# An antibody Fv against the helix and flanking loops of a ThiS family protein

A proline at the start of a helix is the landmark of this site on the target, a ThiS family protein. A run of charged loop residues leads into it, and a glutamate follows it. All structures and binding effects described here were computed rather than measured, so they may be mistaken.

Target: MAKLRLLKTGHGDLCLAEWDKDRPETITDAAAAFAEHFTPGRLAFRLDGPGQTRPIRAFDATAPEILLVPAIQGG

Starting Fv: VH: EVQLQQSGAELVKPGASVKLSCTSSGFSFTDDFYQWVKQRPEEGLEWIGRIYPGDGYIKYDPKFQGKATITVDTSSNTAYLQLNSLTSEDTALYYCTRLEVGTVRLLEYWGQGTLVTVSA VL: DIQMTQSPASLSASVGETVTITCRASGNVGYYVSWFQQKQGKSPQLLVYSASRLADGVPSRFSGSGSGTQYSLKINSLQPEDFGTYYCQHTGRGPDTFGGGTKLEIK

Predicted structure:
Amino acid sequence: MAKLRLLKTGHGDLCLAEWDKDRPETITDAAAAFAEHFTPGRLAFRLDGPGQTRPIRAFDATAPEILLVPAIQGG
Amino acid sequence: EVQLQQSGAELVKPGASVKLSCTSSGFSFTDDFYQWVKQRPEEGLEWIGRIYPGDGYIKYDPKFQGKATITVDTSSNTAYLQLNSLTSEDTALYYCTRLEVGTVRLLEYWGQGTLVTVSA
Amino acid sequence: DIQMTQSPASLSASVGETVTITCRASGNVGYYVSWFQQKQGKSPQLLVYSASRLADGVPSRFSGSGSGTQYSLKINSLQPEDFGTYYCQHTGRGPDTFGGGTKLEIK
Repeated sequence: MAKLRLLKTGHGDLCLAEWDKDRPETITDAAAAFAEHFTPGRLAFRLDGPGQTRPIRAFDATAPEILLVPAIQGG
Repeated sequence: EVQLQQSGAELVKPGASVKLSCTSSGFSFTDDFYQWVKQRPEEGLEWIGRIYPGDGYIKYDPKFQGKATITVDTSSNTAYLQLNSLTSEDTALYYCTRLEVGTVRLLEYWGQGTLVTVSA
Repeated sequence: DIQMTQSPASLSASVGETVTITCRASGNVGYYVSWFQQKQGKSPQLLVYSASRLADGVPSRFSGSGSGTQYSLKINSLQPEDFGTYYCQHTGRGPDTFGGGTKLEIK
């Protein structure tokens, strides 16, 4: 199961969705969750293992894990 | 708009092989699943398998392992179904489908079907 | 492998009636059930996915429901264009097996 997570500053992270290529509908659900939570000012990364982090601009179903990083505090 | 264009009808002899094609127009070929479904005359639907061209992930119904091979050519946006060692049980209409899963709603498109007739 | 037992195999109904078609899975499929309509001589079309979500362009008189091993497709206020064959399919674990189909005939 691949995972979509949102990192909450100071509080750990939240699993927003999981998806499985054996069940294509789960990918649609994860893409919707990504679209809902990838708001302006947030960053998205795909995580492929230790030291293998890449920025992304759109949902990527091939990623084993996607992390959304919340906006840095405003002034 | 997305259209799936399948190759034309095939009349083949027992023991031969055939390769069916399904060409997709529209959005990126690598972002979606492609599936093949068999329908024998006057019978129901049988799922053969599915491929994800983005990373080559592939899944078959075990009943079709060795009978069917699903491949893709990303340069021509085409999915293929090869059927080996044809028998009369392989006479059927073969559908290609495209599942768009990277949107907020699941979309599924079906080709027109390709009739394969296996006759001596 | 999970098998889908679809019932009834055939059904006759009049325009305006409400009909229900069921599928029973041989194991829990976790809401991963789709429903298709196939009219004579045409390709199947997706009606419902994830048990209860309507596909784009499908009239609201269609609805899906169910959980665990029991799933249903309901057609309210049957229209002449609704006749044809209906299939369920699971996308749970193992091959994505279809039900045997239900032929809906309009009286």

Numbering is sequential along each chain. Binder residues carry VH or VL, and unprefixed residues belong to the target.

In the starting model, that proline, P24, lay against VH F33, R50, L99 and V101. CDR-H2 met K21 and D22, CDR-H3 followed the helix out to A32, and the light chain covered R23, E25, T26 and D29. The starting Fv was the first lead.

## CDR-H2 and the tip of CDR-H3

Round 1 tried VH D55E/E100T, and this variant was predicted to bind less avidly than the current lead. VH D55 had formed a salt bridge with K21, while VH E100 only grazed T28. The variant could not be placed reliably on the target. A longer acid may have suited the bridge poorly, but the charge lost at VH 100 could equally have mattered.

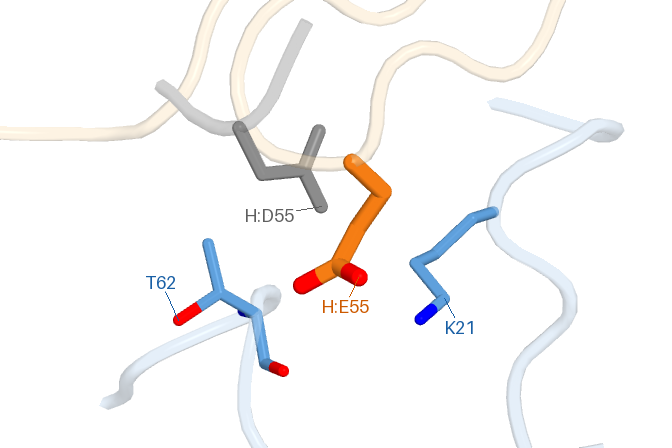
VH D55E near K21 and T62, with the old side chain gray, the new one orange and target residues blue. Only one of the repeated predictions is pictured each time, with dashes for its possible hydrogen bonds; the text counts only contacts that most of the models share.

Round 2 made VH G102T, and predicted affinity slipped. The glycine had only brushed A31, and the threonine variant gave no trustworthy bound model, so the contacts did not explain the drop. The lead stayed.

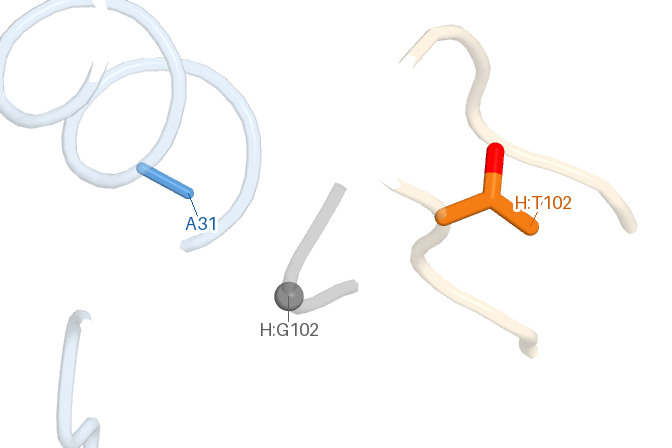
VH G102T near A31, with the variant laid onto the earlier design's pose.

Given VH Y57V in round 3, the binder was expected to bind worse. The tyrosine had rested against K21 and hydrogen-bonded to D22, and without it the binding mode became uncertain. Valine has neither the reach nor the hydroxyl, so it probably could do neither job.

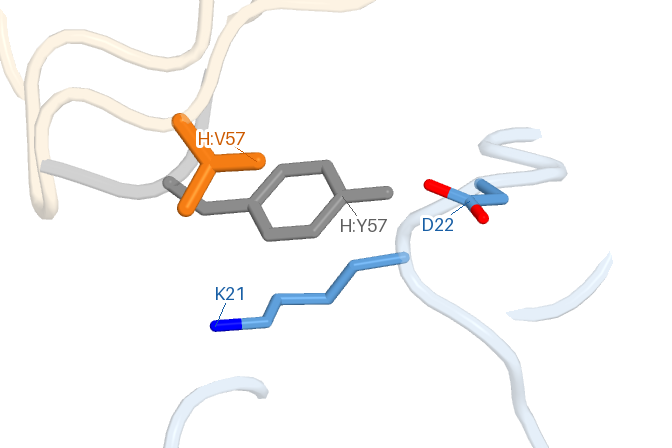
VH Y57V beside K21 and D22.

## The helix face and the K21 flank

Round 4 brought VH V104P/L106M, a variant predicted to bind more avidly, and it became the current lead. VH P104 kept the valine's contact with A32. VH M106 lay against P24 and E25, where the leucine had met E25 and T28. VH D55 gained packing against K21, while VH K59 eased off D22 and VL T91 lost its packing against E25. Proline may have steadied the loop and flexible methionine may have fitted the helix start better, but their contributions could not be separated.

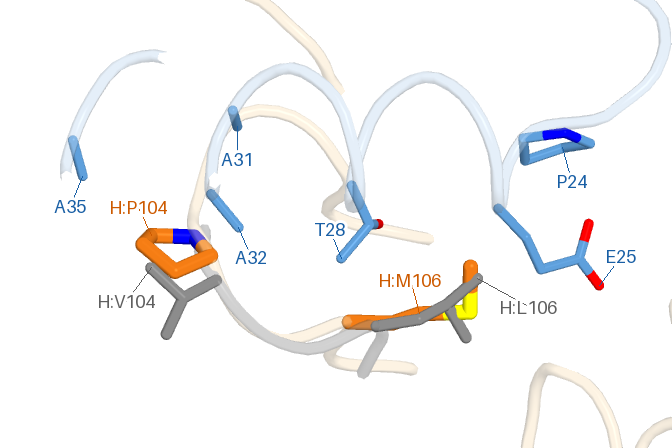
VH V104P/L106M along the helix, with P24, E25, T28 and A32.

With VH Y52W in round 5, computed affinity was essentially preserved, and the lead was unchanged. The tryptophan kept the tyrosine's contacts with K21 and T62 and added A61. Elsewhere, VH M106 reached T28 and VL T91 regained its packing against E25, but VH F33 lost P24 and VH D55 lost its packing against K21. The larger ring seemed merely to trade contacts.

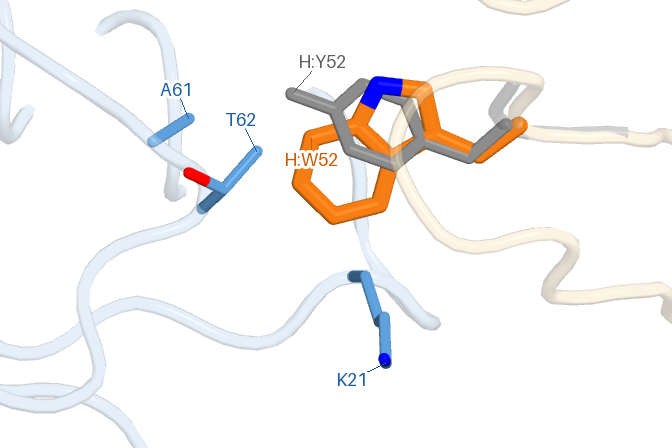
VH Y52W beside K21, A61 and T62.

Round 6 gave the binder VH P104N, which was expected to weaken binding. The asparagine's backbone hydrogen-bonded to that of T28, and VH T103 took over the A32 contact, but VH V101 lost its hydrogen bonding to T28. That shuffle suggested that proline had held the loop in a useful register, so it was kept.

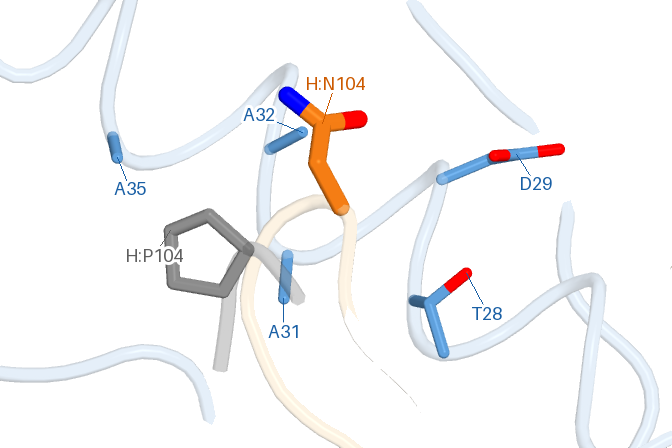
VH P104N facing T28, D29, A31, A32 and A35.

## The light chain side, around R23 and E25

Round 7's VL Y32F variant was predicted to bind more avidly and took over as the current lead. Phenylalanine covered R23, E25 and T26 just as tyrosine had. New hydrogen bonds appeared from VL Y31 to D29 and from VH Y57 to the D22 backbone. The hydroxyl had shown no bond to the target, so removing it may have let the ring settle without burying an unsatisfied polar group.

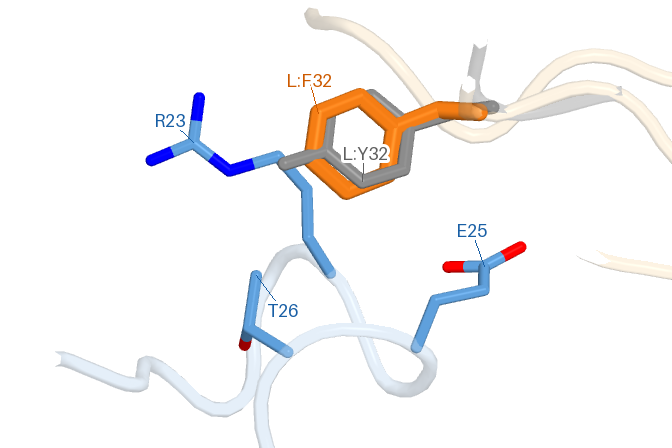
VL Y32F against R23, E25 and T26.

In round 8, VL F32W/S34G made modelled affinity slip. The tryptophan covered the same target residues, and the glycine gave up the serine's faint touch on E25. VH M106 and VL Y49 reached T28 and VL T91 bonded to R23, but the hydrogen bonds from VL Y31 to D29 and from VH R50 to the K21 backbone disappeared. Either the bulkier ring or the missing serine could have shifted the fit.

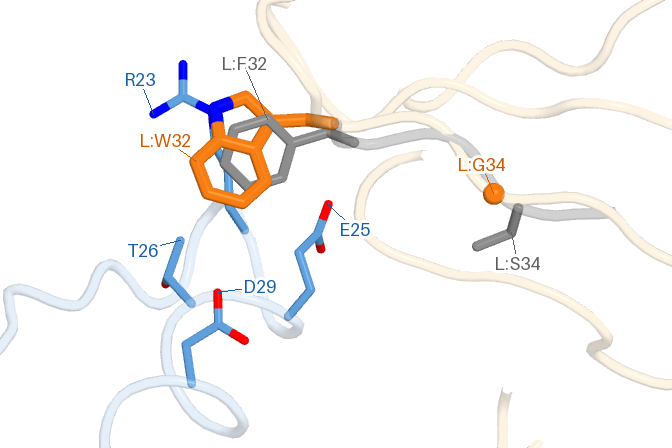
VL F32W/S34G near R23, E25, T26 and D29.

Given VL G92V in round 9, the binder was expected to bind far worse. The glycine had sat at the very edge of R23, and the valine variant had no dependable placement. A branched, nonpolar side chain may have been awkward for this loop or for the charged surface opposite it.

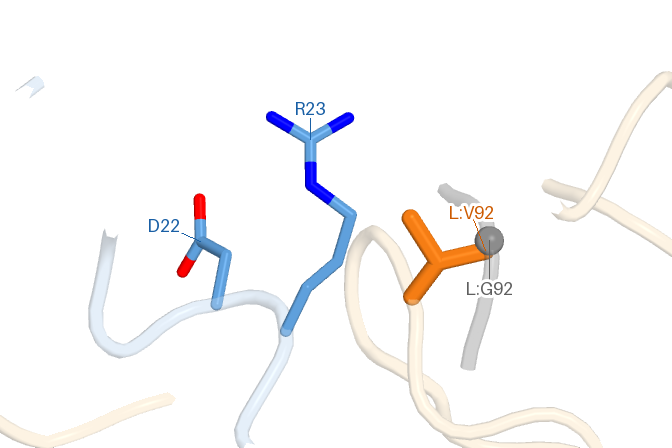
VL G92V near D22 and R23, with the variant laid onto the earlier design's pose.

Round 10 paired VH M106N with VL S50K, and the variant was predicted to bind far less avidly. VH M106 had lain against P24 and E25, VL S50 had skimmed E25, and no convincing complex emerged once they were replaced. A short amide is a poor substitute for methionine against a proline ring, though crowding by the lysine was also possible. The round 7 design remained the lead.

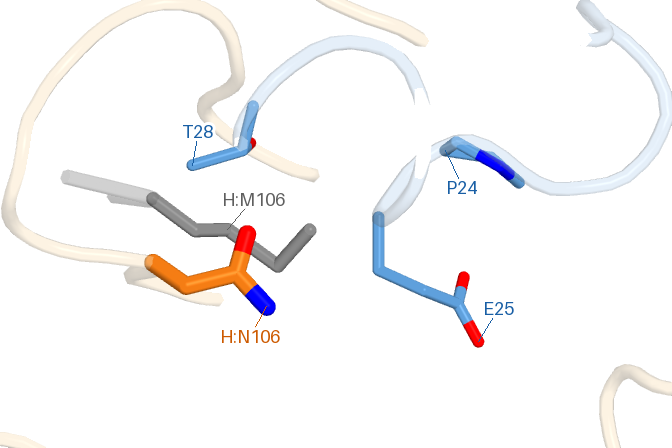
VH M106N near P24, E25 and T28.

## The heavy chain around P24 and D22

Where round 11 made VH G102M/M106S, predicted affinity fell. The Fv also adopted a different pose. VH G102 had been loosely near I27, A31 and F59, whereas the methionine met F45 and P55. VH S106 hydrogen-bonded to R57 instead of covering P24 and E25. Losing that nonpolar cover may have loosened the original site, but neither mutation was tested alone.

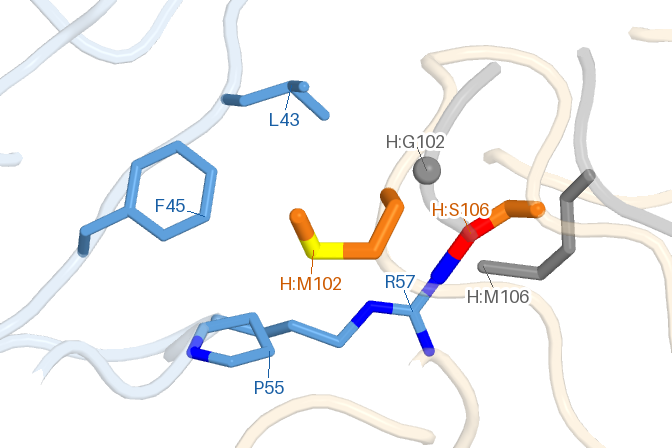
VH G102M/M106S with L43, F45, P55 and R57, showing the old binder laid onto the new pose.

Round 12 gave the binder VH F33Y, and it was expected to bind much worse. The phenylalanine had nestled against K21, P24 and I27, and with tyrosine the model no longer settled on a clear arrangement. This largely nonpolar niche probably offered the added hydroxyl neither room nor a partner.

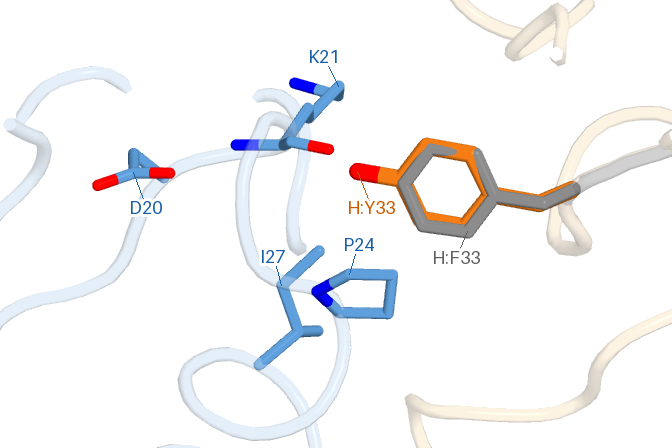
VH F33Y near D20, K21, P24 and I27, with the variant laid onto the earlier design's pose.

The VH Y57P variant of round 13 was predicted to bind far less avidly. Tyrosine had touched K21 and D22 and hydrogen-bonded to the side chain and backbone of D22, while proline kept only some packing against D22. VH R50 also lost its bond to the K21 backbone. New contacts from VH M106 to T28 and VL G92 to R23 did not compensate. As with valine, the missing ring and hydroxyl were the likely cause.

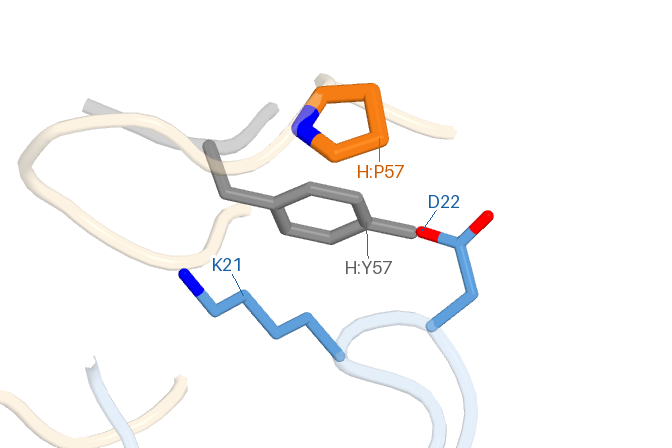
VH Y57P beside K21 and D22.

With VH G102Q in round 14, computed affinity held about level. Where glycine had hovered near I27, A31 and F59, glutamine reached A61 and hydrogen-bonded to its backbone. Ordering and desolvating a long polar side chain may have cost as much as the bond returned. The mutation was not carried forward.

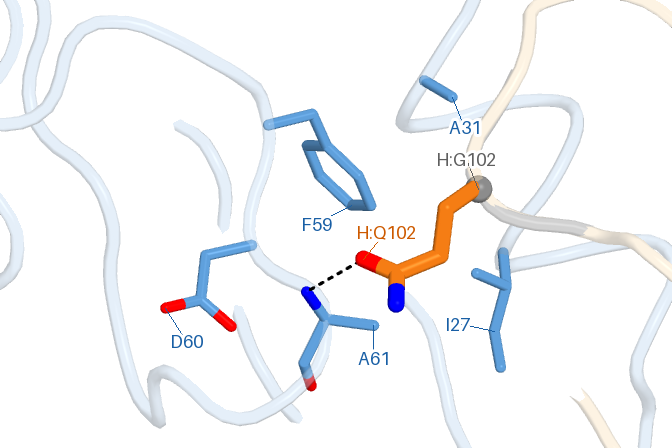
VH G102Q near I27, A31, F59, D60 and A61.

Given VH K59Y in round 15, the binder was expected to bind much more weakly. The lysine had hydrogen-bonded to the D22 backbone, and the tyrosine variant could not be positioned with any certainty. A slender, positive side chain plausibly suited this acidic spot better than a rigid, neutral ring. The lead was still the round 7 design.

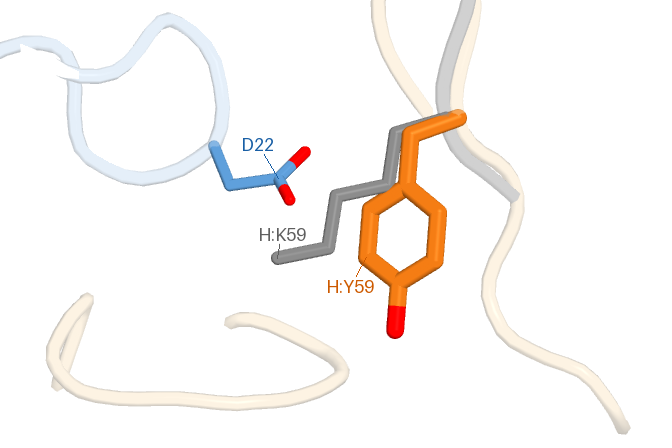
VH K59Y beside D22.

## The rim, at F59 and R23

Round 16 combined VH D32A/G102T, and this variant, predicted to bind more avidly, became the current lead. VH T102 made a firm contact with F59, which glycine had only approached. VH Y52 gained packing against T62, and VH V101 lost a hydrogen bond to T28. Neither residue at VH 32 touched the target steadily. Because VH G102T alone had fared worse in round 2, its effect apparently depended on context, whether VH D32A or the mutations adopted in between.

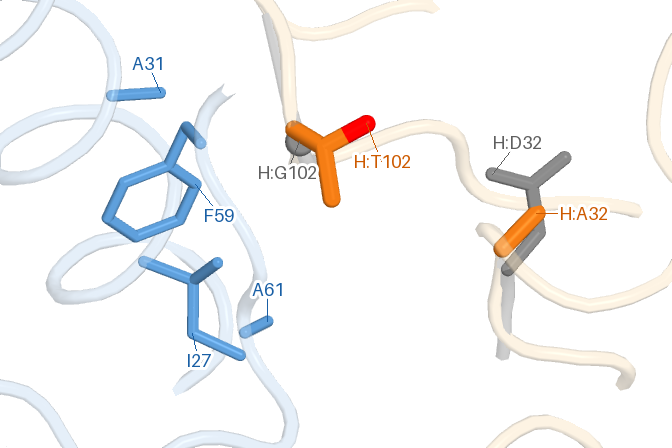
VH D32A/G102T with I27, A31, F59 and A61.

Where round 17 made VL G92D, predicted affinity climbed, and the mutation was kept. The glycine's backbone had hydrogen-bonded to R23, whereas the aspartate only skirted D22 and R23. However, VL R93 now lay against D22 and bonded to it backbone to backbone, and VH K59 formed a salt bridge with D22. VH Y57 lost its bond to the D22 backbone, and VL T91 left P24. Unlike valine, aspartate may have favored a useful loop shape or eased the repulsion between VL R93 and R23.

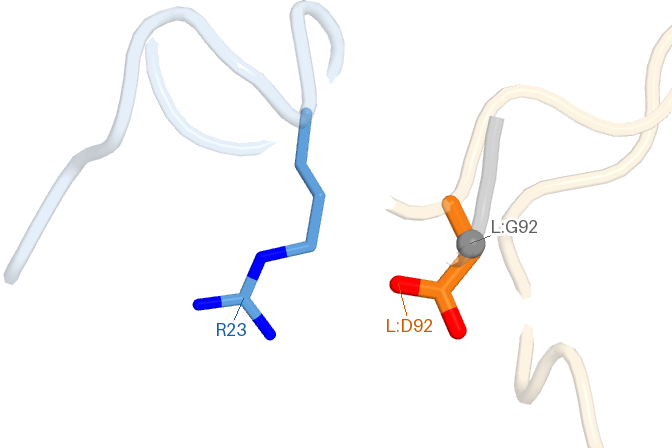
VL G92D beside R23.

## The whole interface

The best design overall carried VH D32A/G102T/V104P/L106M and VL Y32F/G92D. It was predicted to bind far better than the starting Fv, with a confidently modelled interface.

Final Fv: VH: EVQLQQSGAELVKPGASVKLSCTSSGFSFTDAFYQWVKQRPEEGLEWIGRIYPGDGYIKYDPKFQGKATITVDTSSNTAYLQLNSLTSEDTALYYCTRLEVTTPRMLEYWGQGTLVTVSA VL: DIQMTQSPASLSASVGETVTITCRASGNVGYFVSWFQQKQGKSPQLLVYSASRLADGVPSRFSGSGSGTQYSLKINSLQPEDFGTYYCQHTDRGPDTFGGGTKLEIK

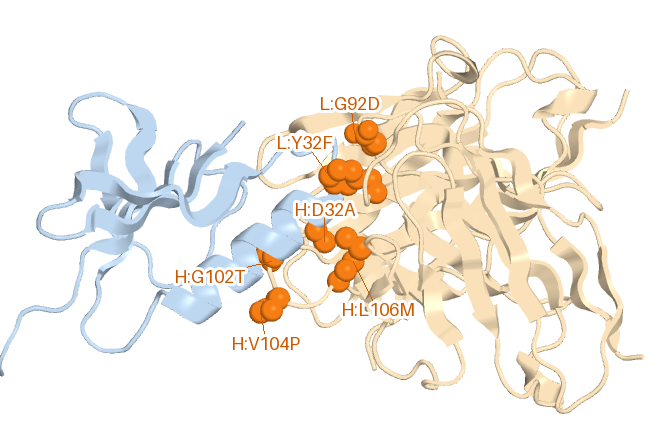
The final complex, with the target pale blue, the binder pale orange and side chains that differ from the start as orange spheres.

The predictions favored nonpolar cover for P24 and I27, supplied by VH F33, L99, V101 and M106. Proline suited VH 104 opposite A32, with the VH V101 backbone bonded to T28. Phenylalanine did best at VL 32, across R23, E25 and T26.

Around that core, the favored design gave charged residues polar partners: VH D55 for K21, VH Y57 and K59 for D22, VL T91 for E25, and VL Y31 and R53 for D29. Aspartate was preferred at VL 92, apparently for indirect reasons, and threonine at VH 102 was favored only in a later background that included VH A32.

The predictions argued against a hydroxyl on VH F33, small nonpolar replacements for VH Y57, tyrosine at VH 59, asparagine at VH 104 and valine at VL 92. Short polar residues at VH 106 also looked unfavorable, though they were only tried alongside other mutations. Reaching out to A61 with a larger side chain brought no predicted gain.